The target is the HicB-like antitoxin of toxin-antitoxin system domain-containing protein, or possibly one domain of it.

Target sequence: MKKHYKTLFEPQDEGGYTVTVPSLPGCISEGDSFDEALANIKEAIALYIESLKADGLPAPEENHLFLEIETYIEETTGA

Starting minibinder: SKKELIKKIDSLKDFVKALLSQKLSKKVKKKLYKFRNTLAIIKYKLERIPASDEAAIEKYKQQFKPQKKGIVEFIEEDVIPELNQ

The predicted pose of the binder on its target:
Amino acid sequence: MKKHYKTLFEPQDEGGYTVTVPSLPGCISEGDSFDEALANIKEAIALYIESLKADGLPAPEENHLFLEIETYIEETTGA
Amino acid sequence: SKKELIKKIDSLKDFVKALLSQKLSKKVKKKLYKFRNTLAIIKYKLERIPASDEAAIEKYKQQFKPQKKGIVEFIEEDVIPELNQ
């Protein structure tokens, strides 16, 4: 069954990414490249969900709302 | 007790998180992230059962014990040496 998870990719100082899943508390992975980090978080999510299912526990609800908003930022001008 | 077990898991998880803010090798950080993820899963499961479910609490305590042992050993053998040099 295909499921969707919002993820947060954070660049590491040494290169690569740390990845978290807001809807799965504490679910985390990393990778030396975007593709590696993506594969690793998919595996981490699967293990997280499989572990809950094995114990008969429901997955967390996906209730995070991510919005892009537009706003105006005040600037100092010489005009 | 469920509350006591969660407190132990949180204490160890917070310690691992603090170590991840240190200047450590990528290999060591990878292992610490895996440990942190396993602790988070155990805590989440524990939070989903009633405090009166002593059999489930004991099951999760038995899952936590070997993880704690492995984490402590890794910190002593691999993490602390990097922090000293």
């Amino acid at each position: 069954m295909k499921k969707h998870y919002k993820t947060l990719f954070e660049p590491q100082d040494e290169g690569g990414y740390t990845v978290t899943v807001p809807s799965l508390p504490g679910c985390i992975s990393e990778g030396d490249s975007f593709d590696e980090a993506l594969a690793n978080i998919k595996e981490a999510i699967a293990l997280y969900i499989e572990s809950l299912k094995a114990d008969g526990l429901p997955a967390p609800e996906e209730n995070h709302l991510f919005l892009e908003i537009e706003t105006y930022i005040e600037e100092t001008t010489g005009a | 007790s469920k509350k006591e077990l969660i407190k132990k898991i949180d204490s160890l998880k917070d310690f691992v998180k603090a170590l991840l803010s240190q200047k450590l090798s990528k290999k060591v950080k990878k292992k610490l992230y895996k440990f942190r993820n396993t602790l988070a899963i155990i805590k989440y499961k524990l939070e989903r059962i009633p405090a009166s479910d002593e059999a489930a609490i004991e099951k999760y305590k038995q899952q936590f014990k070997p993880q704690k042992k492995g984490i402590v050993e890794f910190i002593e053998e691999d993490v602390i040496p990097e922090l000293n040099q």

All structures and binding effects described here were predicted by computer, not measured in a laboratory.

## Variant 1: Ser1 and Arg36

The binder received glycine in place of Ser1, a loop residue without lasting target contact, and leucine in place of Arg36, which lay against target Ile28 from the binder's second helix. Carrying both changes, the binder was predicted to bind better and became the template, the best design so far and the basis for further changes. Gly1 made no contact, and Leu36 only grazed target Gly26 and Ile28. Leucine may have suited this nonpolar patch, but neither change was tested alone.

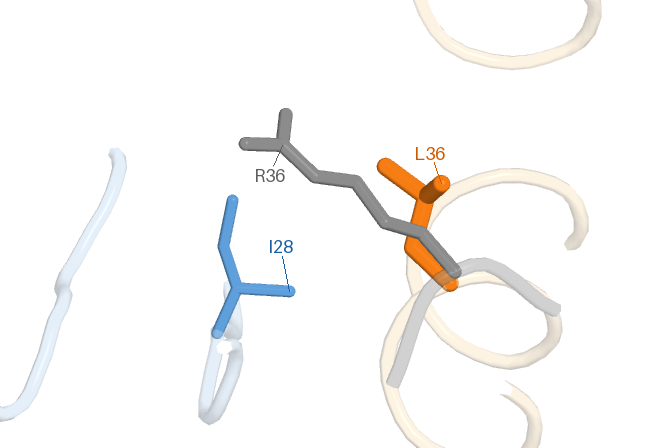
Leucine (orange) in place of binder Arg36 (gray), with target Ile28 (blue). Only one of the repeated predictions is pictured each time, with dashes for its possible hydrogen bonds; only those that persist from model to model count as bonds in the text.

## Variant 2: Lys23, Lys30 and Asn37

Isoleucine went in place of Lys23, tyrosine in place of Lys30 and leucine in place of Asn37. Lys23 had no partner, Lys30 formed salt bridges with target Asp32 and Glu36, and Asn37 hydrogen-bonded to the backbone of target Ile28. Here was the prediction for this variant: about the same binding, so the template stayed. Those polar links disappeared, but Leu37 met target Cys27 and Ala44, and binder Tyr33 hydrogen-bonded to target Thr18, perhaps compensating.

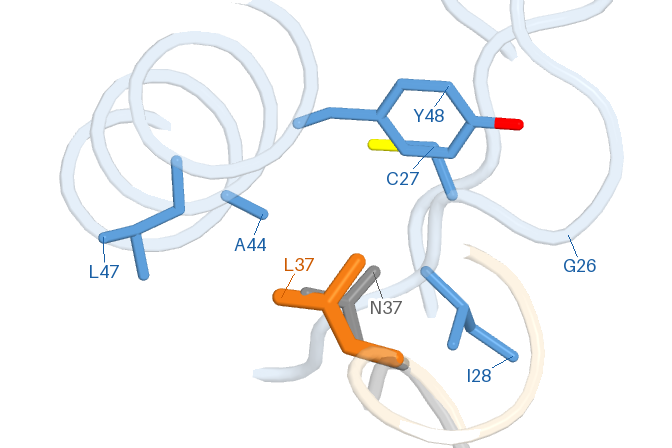
Leucine in place of binder Asn37, near target Cys27, Ile28 and Ala44.

## Variant 3: Lys30 and Leu36

This variant had histidine in place of the salt-bridging Lys30 and asparagine in place of Leu36, which skimmed target Gly26 and Ile28. In summary, the pair was a predicted setback and was dropped. His30 hydrogen-bonded to target Glu30, and Asn36 to the backbone of target Gly26. Since variant 2 had tolerated losing the same salt bridges, losing the nonpolar leucine may have mattered more.

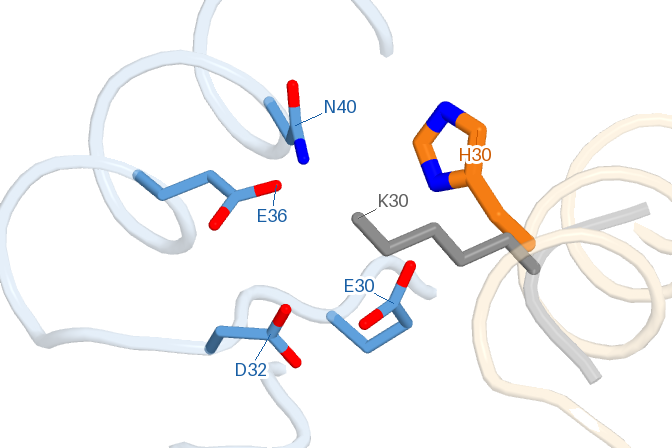
Histidine in place of binder Lys30, near target Glu30, Asp32 and Glu36.

## Variant 4: Lys7

Alanine went in place of Lys7, a first-helix residue away from the target. With this change, the binder was expected to bind like the template, which was retained. Ala7 touched no target residue either, probably explaining the result.

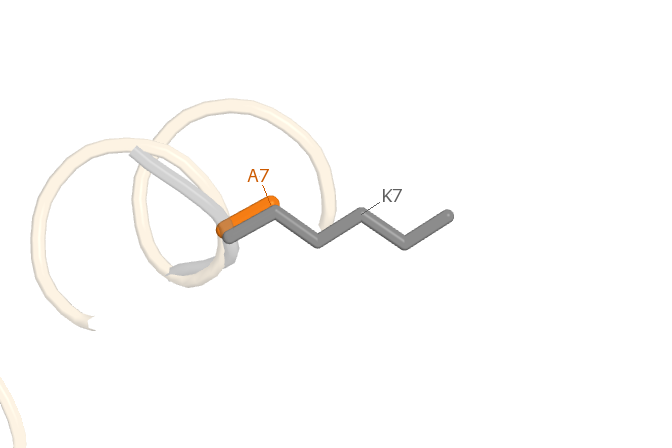
Alanine in place of binder Lys7, with no target residue nearby.

## Variant 5: Ser21, Thr38 and Arg48

The changes were threonine in place of Ser21, isoleucine in place of Thr38 and glutamine in place of Arg48. Only Arg48 had a steady partner, target Leu57. The prediction here: better binding, so all three entered the template. Gln48 still rested on target Leu57 and the other two made no lasting contact, leaving the gain unexplained.

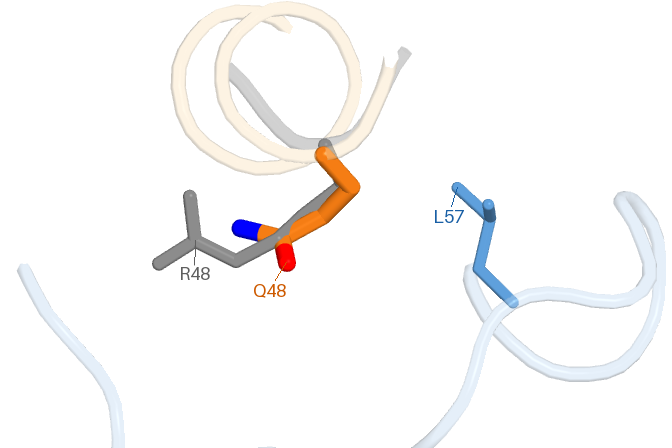
Glutamine in place of binder Arg48, beside target Leu57.

## Variant 6: Tyr44, Lys45 and Tyr60

Proline went in place of Tyr44, tyrosine in place of Lys45 and glycine in place of third-helix Tyr60. Tyr44 nestled among target Pro25, Tyr48, Leu52 and Pro60. Lys45 lay along target Leu52 and Leu57, hydrogen-bonded to target Ser51 and formed a salt bridge with target Asp55, which Tyr60 also hydrogen-bonded.

Together, the changes were a large predicted setback and were discarded. No reliable bound arrangement emerged. Proline and glycine both tend to destabilize helices, so the fold may have suffered along with the contacts.

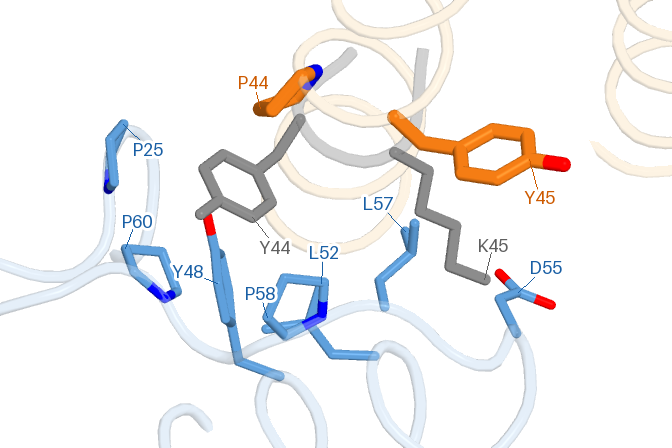
Proline and tyrosine in place of binder Tyr44 and Lys45, near target Tyr48, Leu52 and Asp55.

## Variant 7: Asn37 and Tyr44

Tryptophan went in place of Asn37, the backbone partner of target Ile28, and phenylalanine in place of Tyr44, seated among target Pro25, Tyr48, Leu52 and Pro60. Carrying these, the binder matched the template in predicted binding and was not adopted. Phe44 kept all four neighbors, suggesting that the ring mattered more than the hydroxyl. Trp37 spread over target Cys27, Ile28, Leu47 and Tyr48 and hydrogen-bonded to the backbone of target Ala44, possibly offsetting the lost bond.

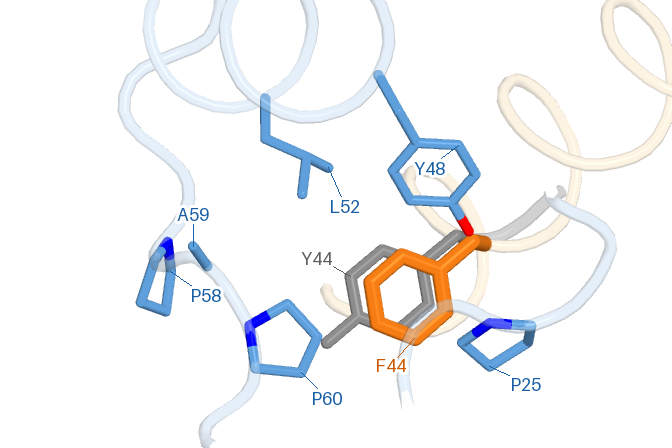
Phenylalanine in place of binder Tyr44, among target Pro25, Tyr48, Leu52 and Pro60.

## Variant 8: Lys26, Lys30 and Lys45

This variant had arginine in place of Lys26, asparagine in place of Lys30 and valine in place of Lys45. The lysines had formed salt bridges with target Asp32, Glu36 and Asp55, respectively. The computed verdict: far worse binding, so the template stood. The binder could not be placed with confidence. Short, uncharged valine could hardly have reproduced Lys45's contacts, although the other changes may have contributed.

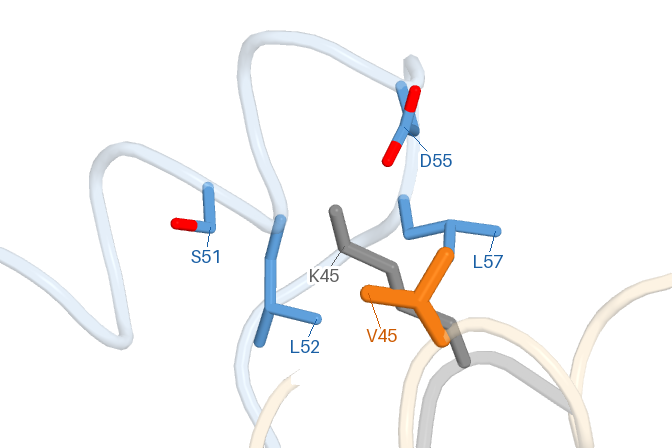
Valine in place of binder Lys45, near target Ser51, Leu52, Asp55 and Leu57.

## Variant 9: Lys34

Tyrosine went in place of Lys34, a second-helix residue with no steady partner. In short, this was a predicted improvement, and it joined the template. Tyr34 and binder Ile38 both settled against target Leu47, while binder Ile41 reached target Ser51. Covering that hydrophobic leucine apparently outweighed losses that included Lys30's salt bridge to target Glu36.

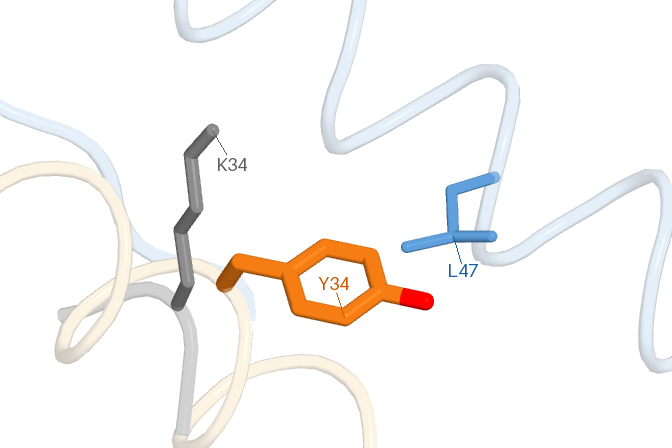
Tyrosine in place of binder Lys34, beside target Leu47.

## Variant 10: Tyr60

Phenylalanine went in place of Tyr60, which now only brushed target Asp55 and Leu57. Carrying it, the binder was predicted to bind worse, so tyrosine stayed. Phe60 made no lasting contact, binder Tyr44 lost target Pro25 and Tyr48, and binder Gln63 lost its hydrogen bond to target Asp55. The hydroxyl may have helped position its neighbors.

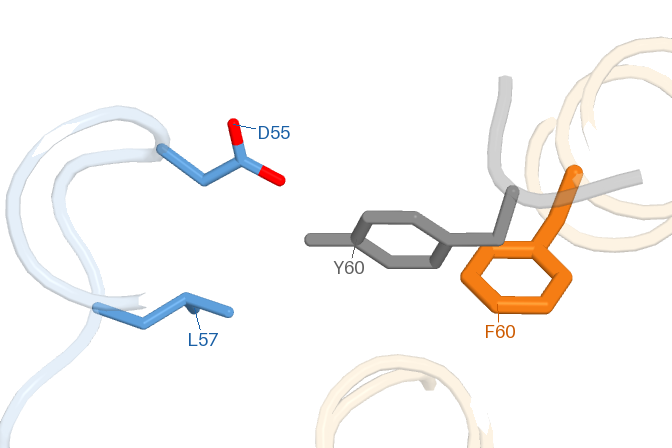
Phenylalanine in place of binder Tyr60, near target Asp55 and Leu57.

## Variant 11: Tyr33

Phenylalanine was tried in place of Tyr33, which lay on Ile28 and Glu30 of a target strand. Here was the modelled result: similar binding, and an unchanged template. Phe33 covered both residues plus target Ser29, so the ring seemed sufficient in this setting.

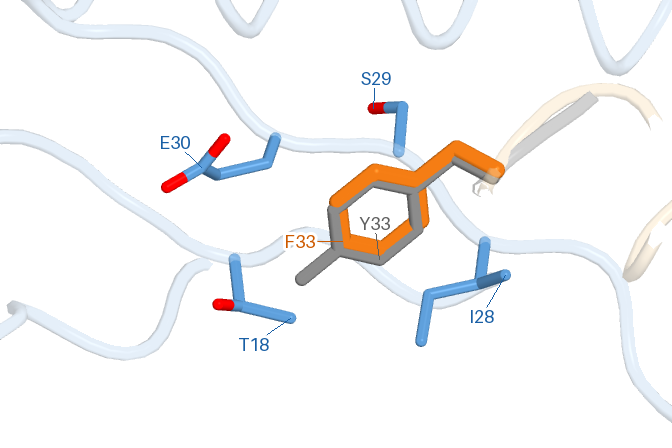
Phenylalanine in place of binder Tyr33, near target Ile28, Ser29 and Glu30.

## Variant 12: Ile38

Glutamine went in place of Ile38, which leaned on target Leu47. The change amounted to a large predicted setback and was rejected. Gln38 found no steady partner, and binder Tyr34 also lost target Leu47. A polar side chain probably broke up this small hydrophobic cluster.

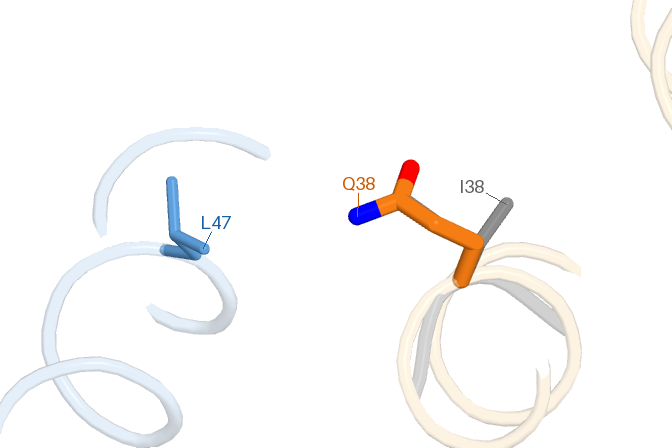
Glutamine in place of binder Ile38, beside target Leu47.

## Variant 13: Lys29

Arginine went in place of Lys29, a second-helix residue in faint contact with target Glu14. With arginine, the binder was predicted to bind better and became the template. Arg29 formed a salt bridge with target Glu30, and binder Tyr33 gained a hydrogen bond to the same residue. Arginine's long reach and broad charged tip likely suited this carboxylate.

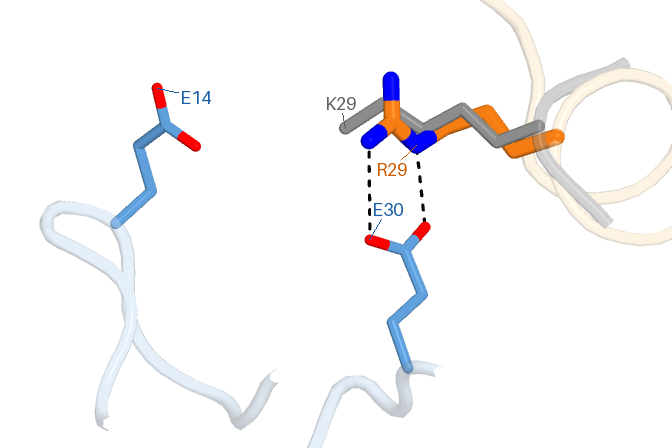
Arginine in place of binder Lys29, near target Glu14 and Glu30.

## Variant 14: Lys26, Lys30 and Gln63

The binder received phenylalanine in place of Lys26, proline in place of Lys30 and serine in place of Gln63. Lys26 paired with target Asp32 and Glu36, Lys30 grazed target Asn40 and Glu43, and Gln63 hydrogen-bonded to target Asp55. The prediction for this variant: much weaker binding, so nothing was kept. No dependable complex emerged. Lost polar links or a proline-distorted helix could have been responsible.

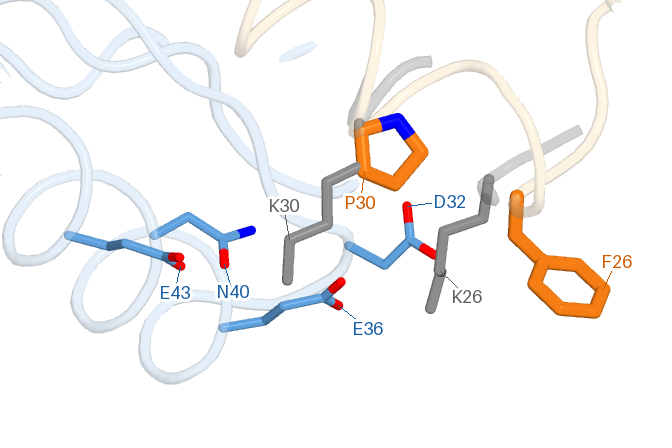
Phenylalanine and proline in place of binder Lys26 and Lys30, near target Asp32, Glu36, Asn40 and Glu43.

## Variant 15: Lys45

Arginine went in place of Lys45, which engaged target Ser51, Leu52, Asp55 and Leu57. In sum, this was a large predicted setback, and lysine stayed. Arg45 kept the salt bridge but lost target Leu52 and bonded to the backbone of target Ser51 instead. Binder Lys59 and Gln63 both let go of target Asp55, suggesting that the bulkier tip disturbed a closely fitted network.

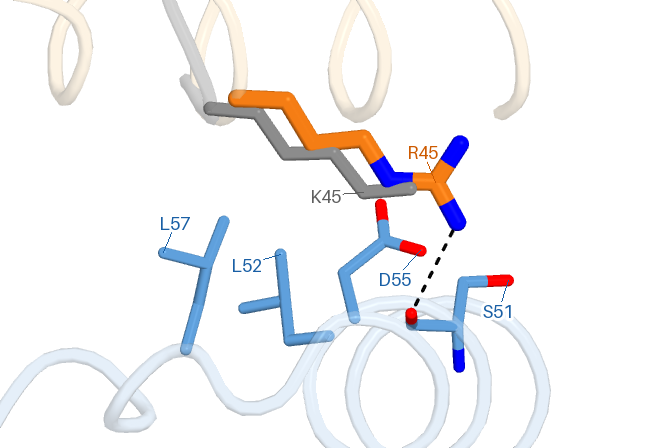
Arginine in place of binder Lys45, near target Ser51, Leu52, Asp55 and Leu57.

## Variant 16: Lys45 again

Tyrosine alone went in place of Lys45, the salt-bridge partner of target Asp55. Carrying it, the binder was predicted to bind far worse and was set aside. Its position on the target was uncertain. Alongside the arginine result, this suggested that the site needed both lysine's charge and its slender shape.

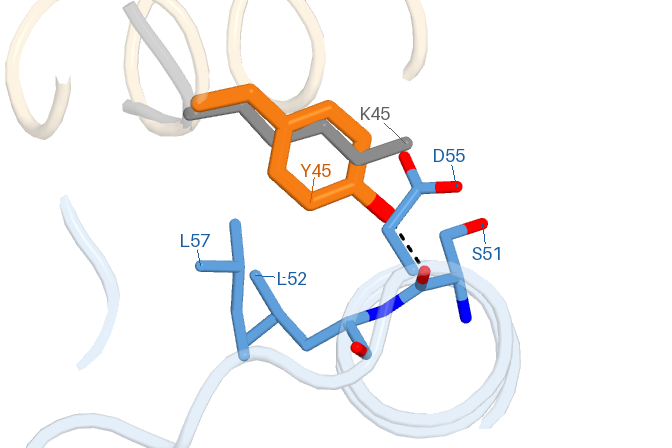
Tyrosine in place of binder Lys45, near target Ser51, Leu52, Asp55 and Leu57.

## Variant 17: Asn37

Methionine went in place of Asn37, which hydrogen-bonded to the backbone of target Ile28. The computed outcome: far worse binding, so asparagine remained. Met37 touched target Cys27, Ala44 and Leu47, while binder Tyr33 lost its bond to target Glu30 and binder Leu36 left target Ile28. Leucine and tryptophan had been tolerated alongside other changes in earlier templates, so these neighboring losses may have mattered more than the backbone bond itself.

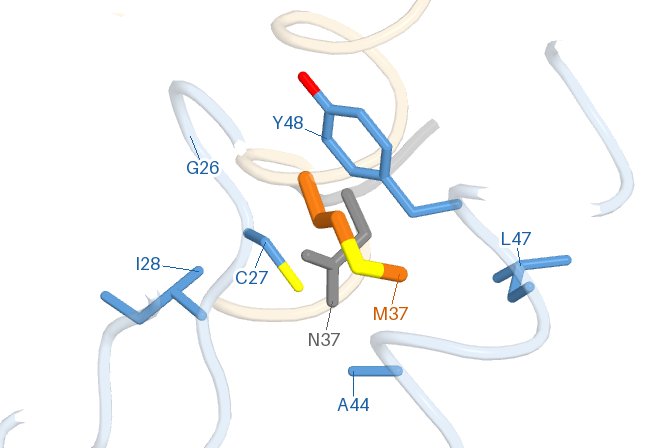
Methionine in place of binder Asn37, near target Cys27, Ile28, Ala44 and Leu47.

## The best design and what the target favored

Variant 13 was the best overall, with far better predicted binding than the start and a confidently modelled interface. It carried Gly1, Thr21, Arg29, Tyr34, Leu36, Ile38 and Gln48.

Final sequence: GKKELIKKIDSLKDFVKALLTQKLSKKVRKKLYYFLNILAIIKYKLEQIPASDEAAIEKYKQQFKPQKKGIVEFIEEDVIPELNQ

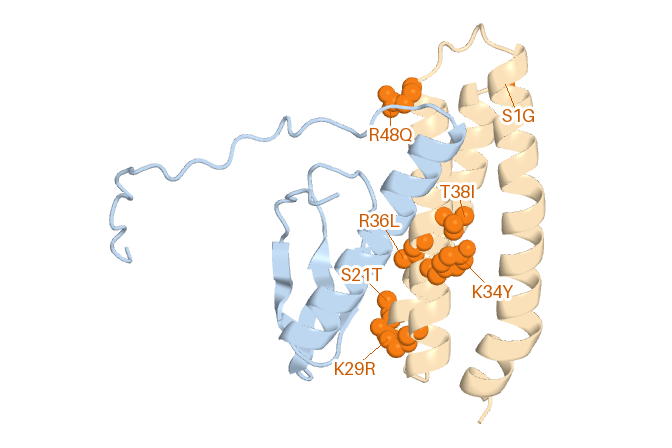
The final complex, with the target pale blue, the binder pale orange and the changed side chains as orange spheres.

The predictions favored a second helix with positive charges flanking a largely hydrophobic middle. At one end, binder Lys26 and Arg29 met the target's acidic Asp32, Glu36 and Glu30. In the middle, an aromatic ring at binder position 33 and Leu36 covered target Ile28, Asn37 bonded to its backbone, and Tyr34, Ile38 and Ile41 gathered around target Leu47. At the other end, the models favored an aromatic ring at binder position 44 and specifically lysine at 45, with Lys59 and Gln63 sharing target Asp55 and Tyr60 nearby.

The predictions argued against replacing Lys45, removing Tyr60's hydroxyl, or putting glutamine at 38 or methionine at 37. Proline in the second helix also looked unfavorable, although it was never tested alone.